# Mutating a nanobody against a Paenibacillus helix-turn-helix regulator

The target was a helix-turn-helix transcriptional regulator, or possibly one domain of it, from an unclassified Paenibacillus.

Target sequence: MMGISEQVRPIIDSKGLNPSELAHLIGCSPQYMHNLLNGSRRWNETTLNKICDALDLEFRVLPKIKERN

Starting nanobody: QVQLVESGGGLVQPGGSLRLSCAASGSISRPTLAGWYRQAPGKQRELVAHILNSRYAYYADSVKGRFTISRDNAKNTVYLQMNSLKPEDTAVYYCNEKRRPPGGGGGVVGVVYDSWGQGTQVTVSS

Here is the predicted structure of the unmutated complex.
Amino acid sequence: MMGISEQVRPIIDSKGLNPSELAHLIGCSPQYMHNLLNGSRRWNETTLNKICDALDLEFRVLPKIKERN
Amino acid sequence: QVQLVESGGGLVQPGGSLRLSCAASGSISRPTLAGWYRQAPGKQRELVAHILNSRYAYYADSVKGRFTISRDNAKNTVYLQMNSLKPEDTAVYYCNEKRRPPGGGGGVVGVVYDSWGQGTQVTVSS
């Protein structure tokens, strides 16, 4: 399973946005956005919700797929 | 092909207001990102405002609190409401829109077309 940054980066690219544009739109610094996207900073729920709303994404937590027993 | 046509520019006194429009034709898709840029004589083109999904907007510091960007999706039109205009706002204003290519799910991931309008002159002078 890919992490949040690994899932979000391709979507940002597919919409033709760069990280600095997105940072400005949601109200954070470009460096903060860069650090989230490269994995050097943890996502918080507030920022994740803003990103998902801006990109028309839904964040979901799913149960693990059972494989044994 | 998408064509963007700006309108609403003109001459206005300091403290006045103008509303710029950017109408898109030739496309049935909404842009990913739309925005306004401006270029004054002898200066580089600078970002004025961006809007994403009608809810997220960014403004250059020089226009915050005075300018408002908005979208009318039914008319395929992006607006820039400019209030409390100053002589420093004098420039040619250009709209820009980014769109995914037409053609459904067969497109190349990450390819986006930039479209630019021809520009509309805004002059703020006594």

The target site comprised the helical residues Ser14, Lys15, Glu21, His24, Leu25, Ile26, Lys50, Asp53 and Ala54, with the loop residues Gly16 and Leu17. All structures and mutational effects were computed, and none was measured experimentally.

Mutations were made in the nanobody's binding loops (CDRs), numbered sequentially along the chain. Each mutant was built on and compared with the best design so far, called the working design. Initially this was the starting nanobody, which had no reliably modelled binding position.

## L52F

The predicted annotation for L52F, in CDR2, was affinity-reducing. Neither the leucine nor the larger phenylalanine gave a dependable model of the complex, so no contact explained the decline. Leu52 stayed.

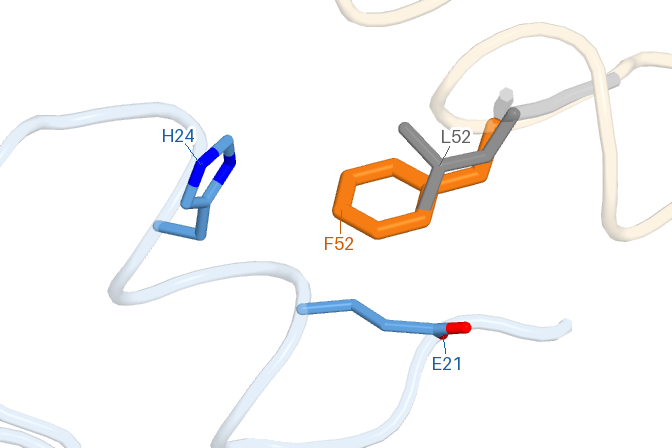
L52F near target Glu21 and His24, with the old binder laid onto the new pose, the old side chain gray, the new one orange and target residues blue. Each close-up shows one of several predicted models, with close polar atoms joined by dashes; some don't hold up in repeat predictions, and the text doesn't count them.

## A57T

A57T, also in CDR2, was predicted to have essentially no effect on binding. The alanine version could not be placed reliably, and the threonine only grazed target Leu25. The mutation was not adopted.

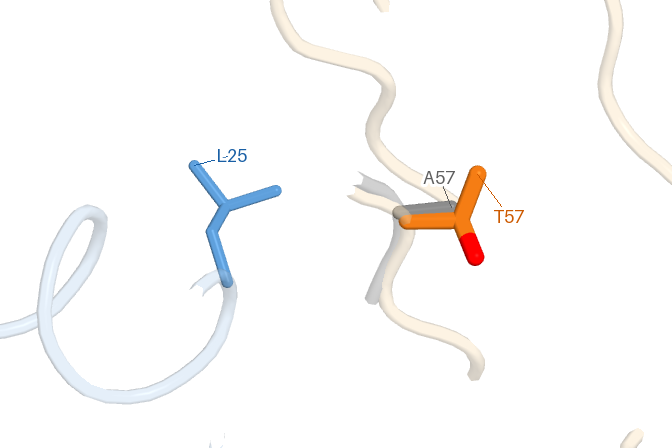
A57T beside target Leu25.

## K98R

K98R, when placed in CDR3 of the working design, shifted predicted binding favorably. Where lysine had given no settled complex, Arg98 formed a salt bridge with target Glu21 and hydrogen-bonded to the backbone of target Gly16. Both residues are positive, but arginine's broad guanidinium group can donate hydrogen bonds in several directions, which probably let it reach both partners. This mutant became the working design.

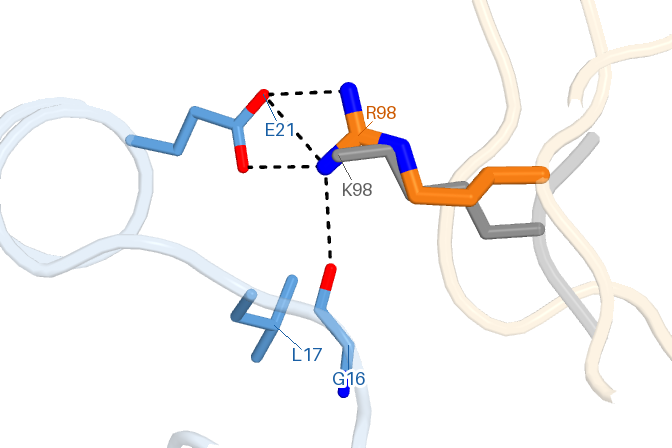
K98R with target Gly16, Leu17 and Glu21.

## A57I and R98M

The computed annotation for A57I with R98M was strongly affinity-reducing, and the mutant could not be positioned with confidence. Ala57 had only brushed target Leu25, whereas Arg98 had bonded to target Gly16 and Glu21. Uncharged methionine could not replace those bonds, making it the likelier cause, although the mutations were not separated. Both were discarded.

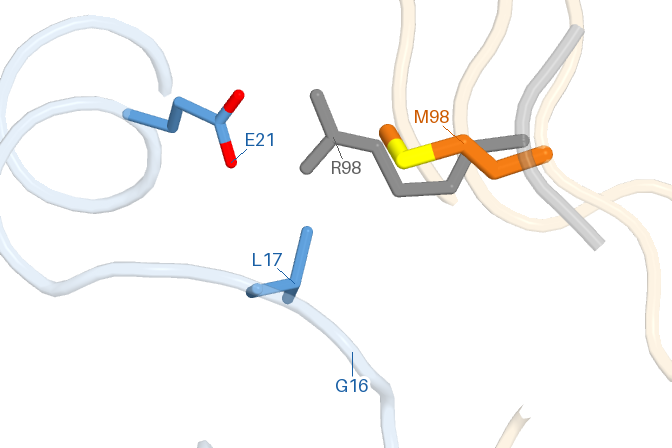
R98M near target Gly16, Leu17 and Glu21, with the mutant laid onto the earlier pose.

## R55Y and Y58W

Together, R55Y and Y58W in CDR2 greatly weakened predicted binding and left the placement uncertain. Arg55 had formed salt bridges with target Asp53 and Asp56 and a hydrogen bond to the Asp53 backbone. Tyr58 had rested against target His24 and Leu25. Lost charge, added bulk or both may have been responsible, and neither mutation was kept.

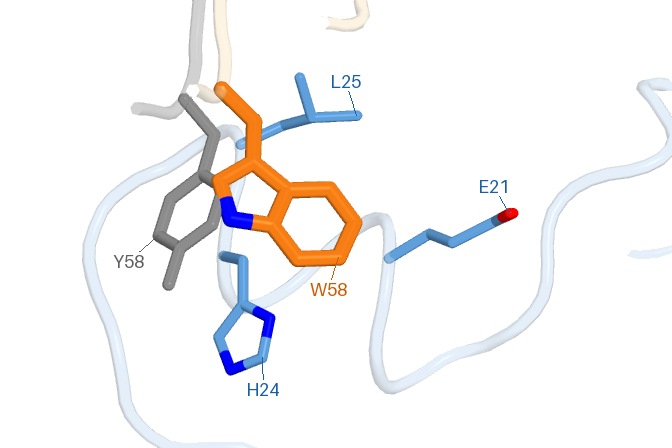
Y58W near target Glu21, His24 and Leu25.

## Y56W

Y56W, introduced into CDR2, left predicted binding about where it was. Tyr56 had packed against target Leu25, Ile26, Asp53 and Ala54 and hydrogen-bonded to Asp53. Tryptophan preserved these interactions and also reached target Lys50. The patch apparently accepted either aromatic ring with a hydrogen-bond donor, and the working design retained tyrosine.

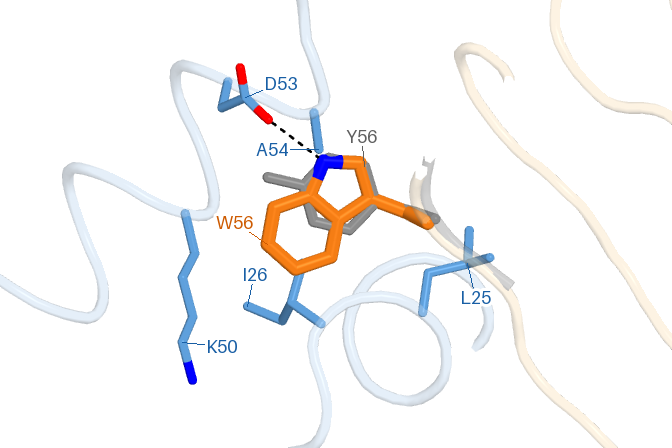
Y56W with target Leu25, Ile26, Lys50, Asp53 and Ala54.

## R98S

The predicted annotation for R98S was strongly affinity-reducing. Serine, short and uncharged, was presumably unable to span target Gly16 and Glu21 as arginine had, and no reliable complex emerged. Arg98 remained.

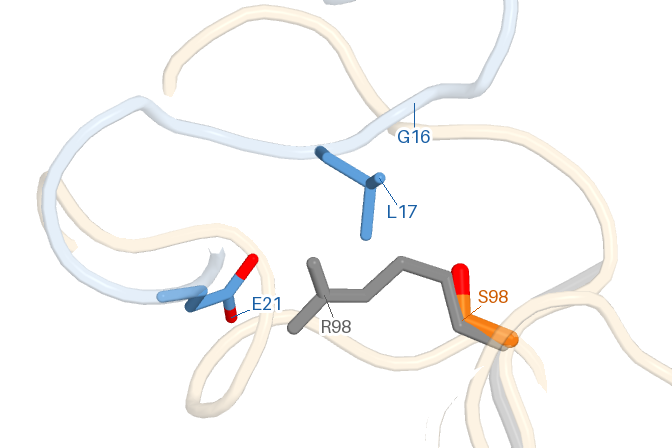
R98S near target Gly16, Leu17 and Glu21, with the mutant laid onto the earlier pose.

## T32S and G110Y

T32S in CDR1 with G110Y in CDR3 weakened modelled binding. Ser32 kept threonine's packing and backbone hydrogen bond with target Lys15 but lost contact with target Leu17. Gly110 had skimmed target Asp13, Ser14 and Gly16, whereas Tyr110 packed against Ser14, which nanobody Val109 no longer did. Neither mutation could be blamed alone, and both were dropped.

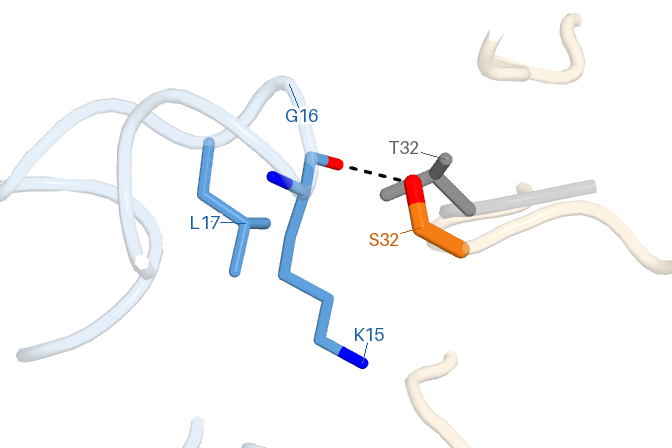
T32S with target Lys15, Gly16 and Leu17.

## R98Y

R98Y, when placed in the working design, shifted predicted binding very unfavorably, leaving no trustworthy placement. Tyrosine offered size and a hydroxyl but no charge for target Glu21, suggesting that these could not substitute for arginine's salt bridge and its bond to target Gly16. Arg98 again stayed.

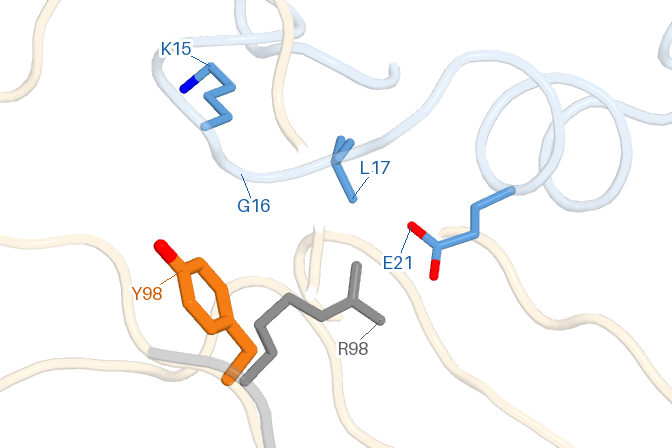
R98Y near target Lys15, Gly16, Leu17 and Glu21, with the mutant laid onto the earlier pose.

## Y58H

The computed annotation for Y58H was roughly affinity-neutral. Histidine lay against target His24 and Leu25 as tyrosine had, so a smaller ring seemed sufficient. Nanobody Val109 lost its packing against target Ser14 at little apparent cost. Tyr58 was retained.

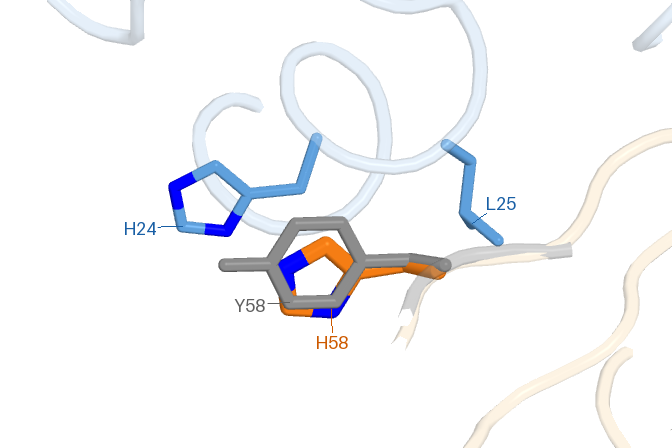
Y58H with target His24 and Leu25.

## T32L, Y56W and A57T

The combination of T32L, Y56W and A57T improved predicted binding. Leu32 still packed against target Lys15 but gave up threonine's backbone hydrogen bond and its contact with target Leu17. Trp56 again added target Lys50 to tyrosine's contacts, and Thr57, like alanine, only grazed target Leu25. Elsewhere, nanobody Arg55 lost its hydrogen bond to the Asp53 backbone, and Val109 its packing against Ser14.

Y56W and A57T had each appeared neutral earlier, but T32L was never tested alone, so the gain could have come from leucine or from the combination. All three were carried forward.

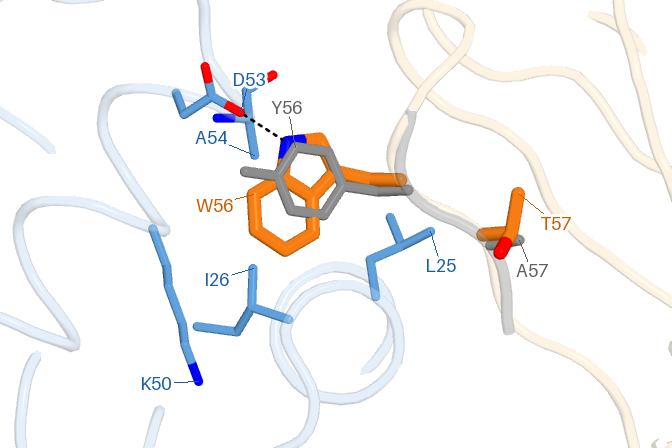
Y56W and A57T with target Leu25, Ile26, Lys50, Asp53 and Ala54.

## R55N

R55N, made in the new working design, shifted predicted binding sharply for the worse. Arg55 had formed a salt bridge with target Asp53, and the shorter, neutral asparagine gave no dependable complex. Charge and reach both plausibly mattered, and arginine was kept.

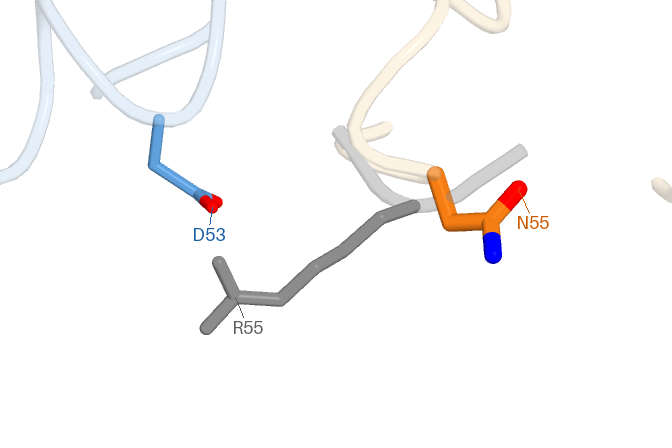
R55N near target Asp53, with the mutant laid onto the earlier pose.

## L32F, L52I and G107A

The predicted annotation for L32F, L52I and G107A together was strongly affinity-reducing, with the placement left uncertain. Leu32 had packed against target Lys15, and Leu52 against target Leu25 and Ala54, while Gly107 in CDR3 had no consistent contact. Altered side-chain shape or a stiffer loop might have spoiled the fit, but the cause was unresolved. None was adopted.

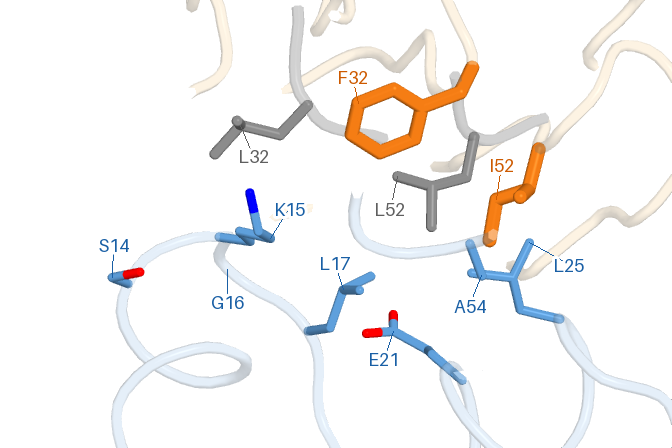
L52I and L32F with target residues including Lys15, Leu17, Leu25 and Ala54.

## N53Y

N53Y, in CDR2, greatly weakened computed binding. Nanobody Asn53 had hydrogen-bonded to the backbone of target Ala54, and the tyrosine mutant could not be placed reliably. A bulky ring probably did not fit where the compact amide had approached the main chain. Asn53 stayed.

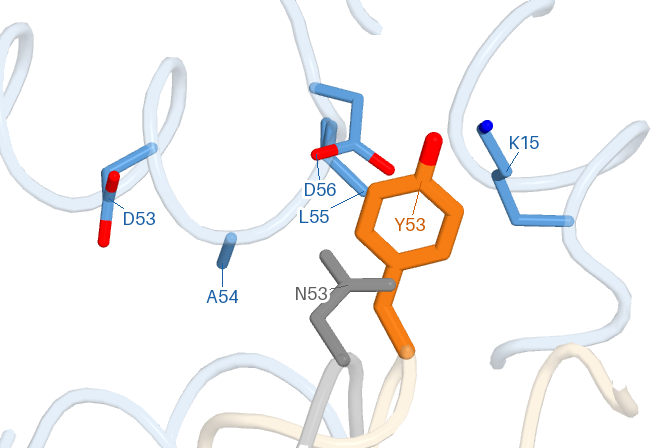
N53Y near target Asp53, Ala54 and Leu55, with the mutant laid onto the earlier pose.

## R55H and R100Y

R55H and R100Y, when placed in the working design, shifted predicted binding unfavorably. His55 made a hydrogen bond to target Asp53 in place of the salt bridge. In CDR3, Tyr100 lost arginine's hydrogen bond to the backbone of target Ser14 and only brushed Ser14 and Lys15. Either change could have contributed, and both were rejected.

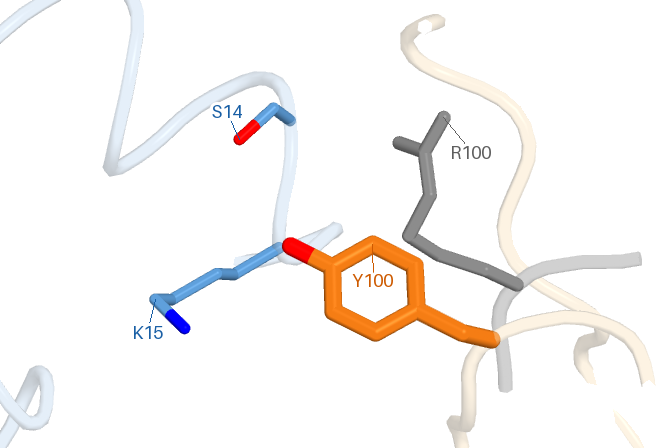
R100Y with target Ser14 and Lys15.

## R55H, T57W and V112L

The computed annotation for R55H, T57W and V112L together was strongly affinity-reducing, and no reliable complex was found. Arg55 had paired with target Asp53, Thr57 had grazed target Leu25, and Val112 in CDR3 had packed against target Gly16. Because the previous His55 mutant had still docked, extra bulk at 57 or 112 may have added to the damage. The working design was unchanged.

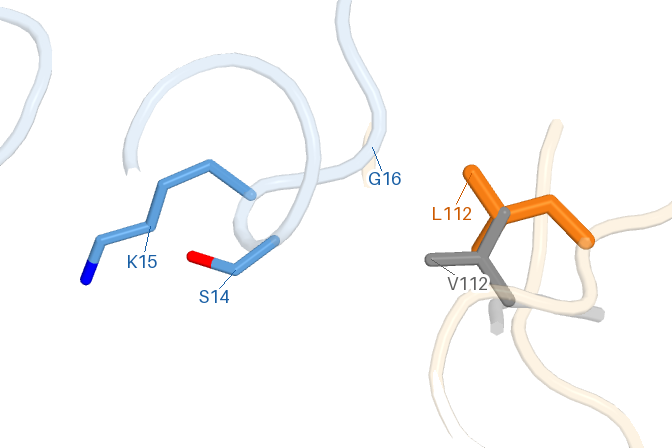
V112L near target Ser14, Lys15 and Gly16.

## R100Q and G105S

R100Q with G105S, both in CDR3, improved predicted binding. Gln100 preserved arginine's hydrogen bond to the backbone of target Ser14, while Ser105, like glycine, made no lasting target contact. Elsewhere, nanobody Leu33 gained packing against target Glu21, and Asn53 gained a hydrogen bond to the backbone of target Asp53. Removing a positive charge near target Lys15 may have helped, but a change in loop shape was also possible. Both mutations were kept.

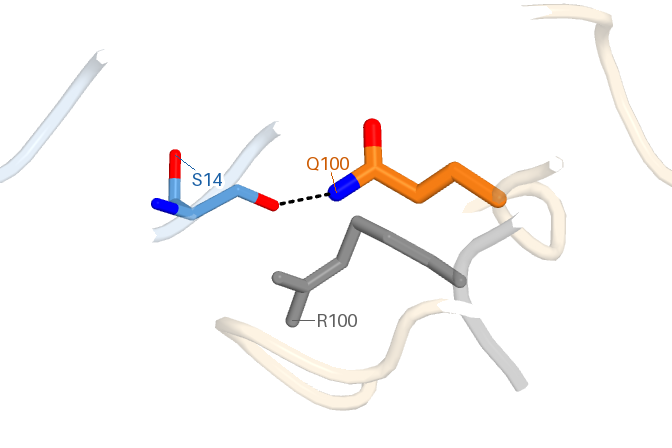
R100Q with target Ser14.

## The final design and the target's preferences

The best design carried T32L, Y56W, A57T, K98R, R100Q and G105S. It was predicted to bind far better than the starting nanobody, although confidence in its interface was only moderate.

Final sequence: QVQLVESGGGLVQPGGSLRLSCAASGSISRPLLAGWYRQAPGKQRELVAHILNSRWTYYADSVKGRFTISRDNAKNTVYLQMNSLKPEDTAVYYCNERRQPPGGSGGVVGVVYDSWGQGTQVTVSS

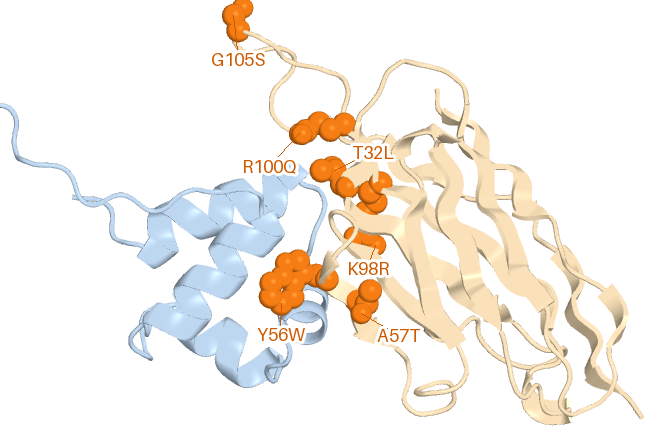
The final complex, with the target pale blue, the binder pale orange and side chains that differ from the start as orange spheres.

The predictions favored arginine at nanobody position 98, linking target Glu21 and the Gly16 backbone, and at position 55, pairing with target Asp53. They also favored amide side chains that hydrogen-bonded to the target's main chain: Asn53 to Asp53 and Ala54, and Gln100 to Ser14.

For packing, the models favored tryptophan or tyrosine at 56 over the target patch around Leu25, Ile26 and Ala54, and tyrosine or histidine at 58 against His24 and Leu25. Nanobody Leu32, Leu33, His50, Leu52 and Val112 supplied the remaining packing. Nanobody Arg30 still lay near the like charge of target Lys15, an untested possible weakness.

The predictions argued most clearly against replacing Arg98 or Arg55, or putting tyrosine at 53. Phenylalanine at 52 was also disfavored, though on an uncertain model. Larger side chains at 58, 110 and 112, phenylalanine at 32 and tryptophan at 57 warranted caution, but each had lost ground only in combination with other mutations.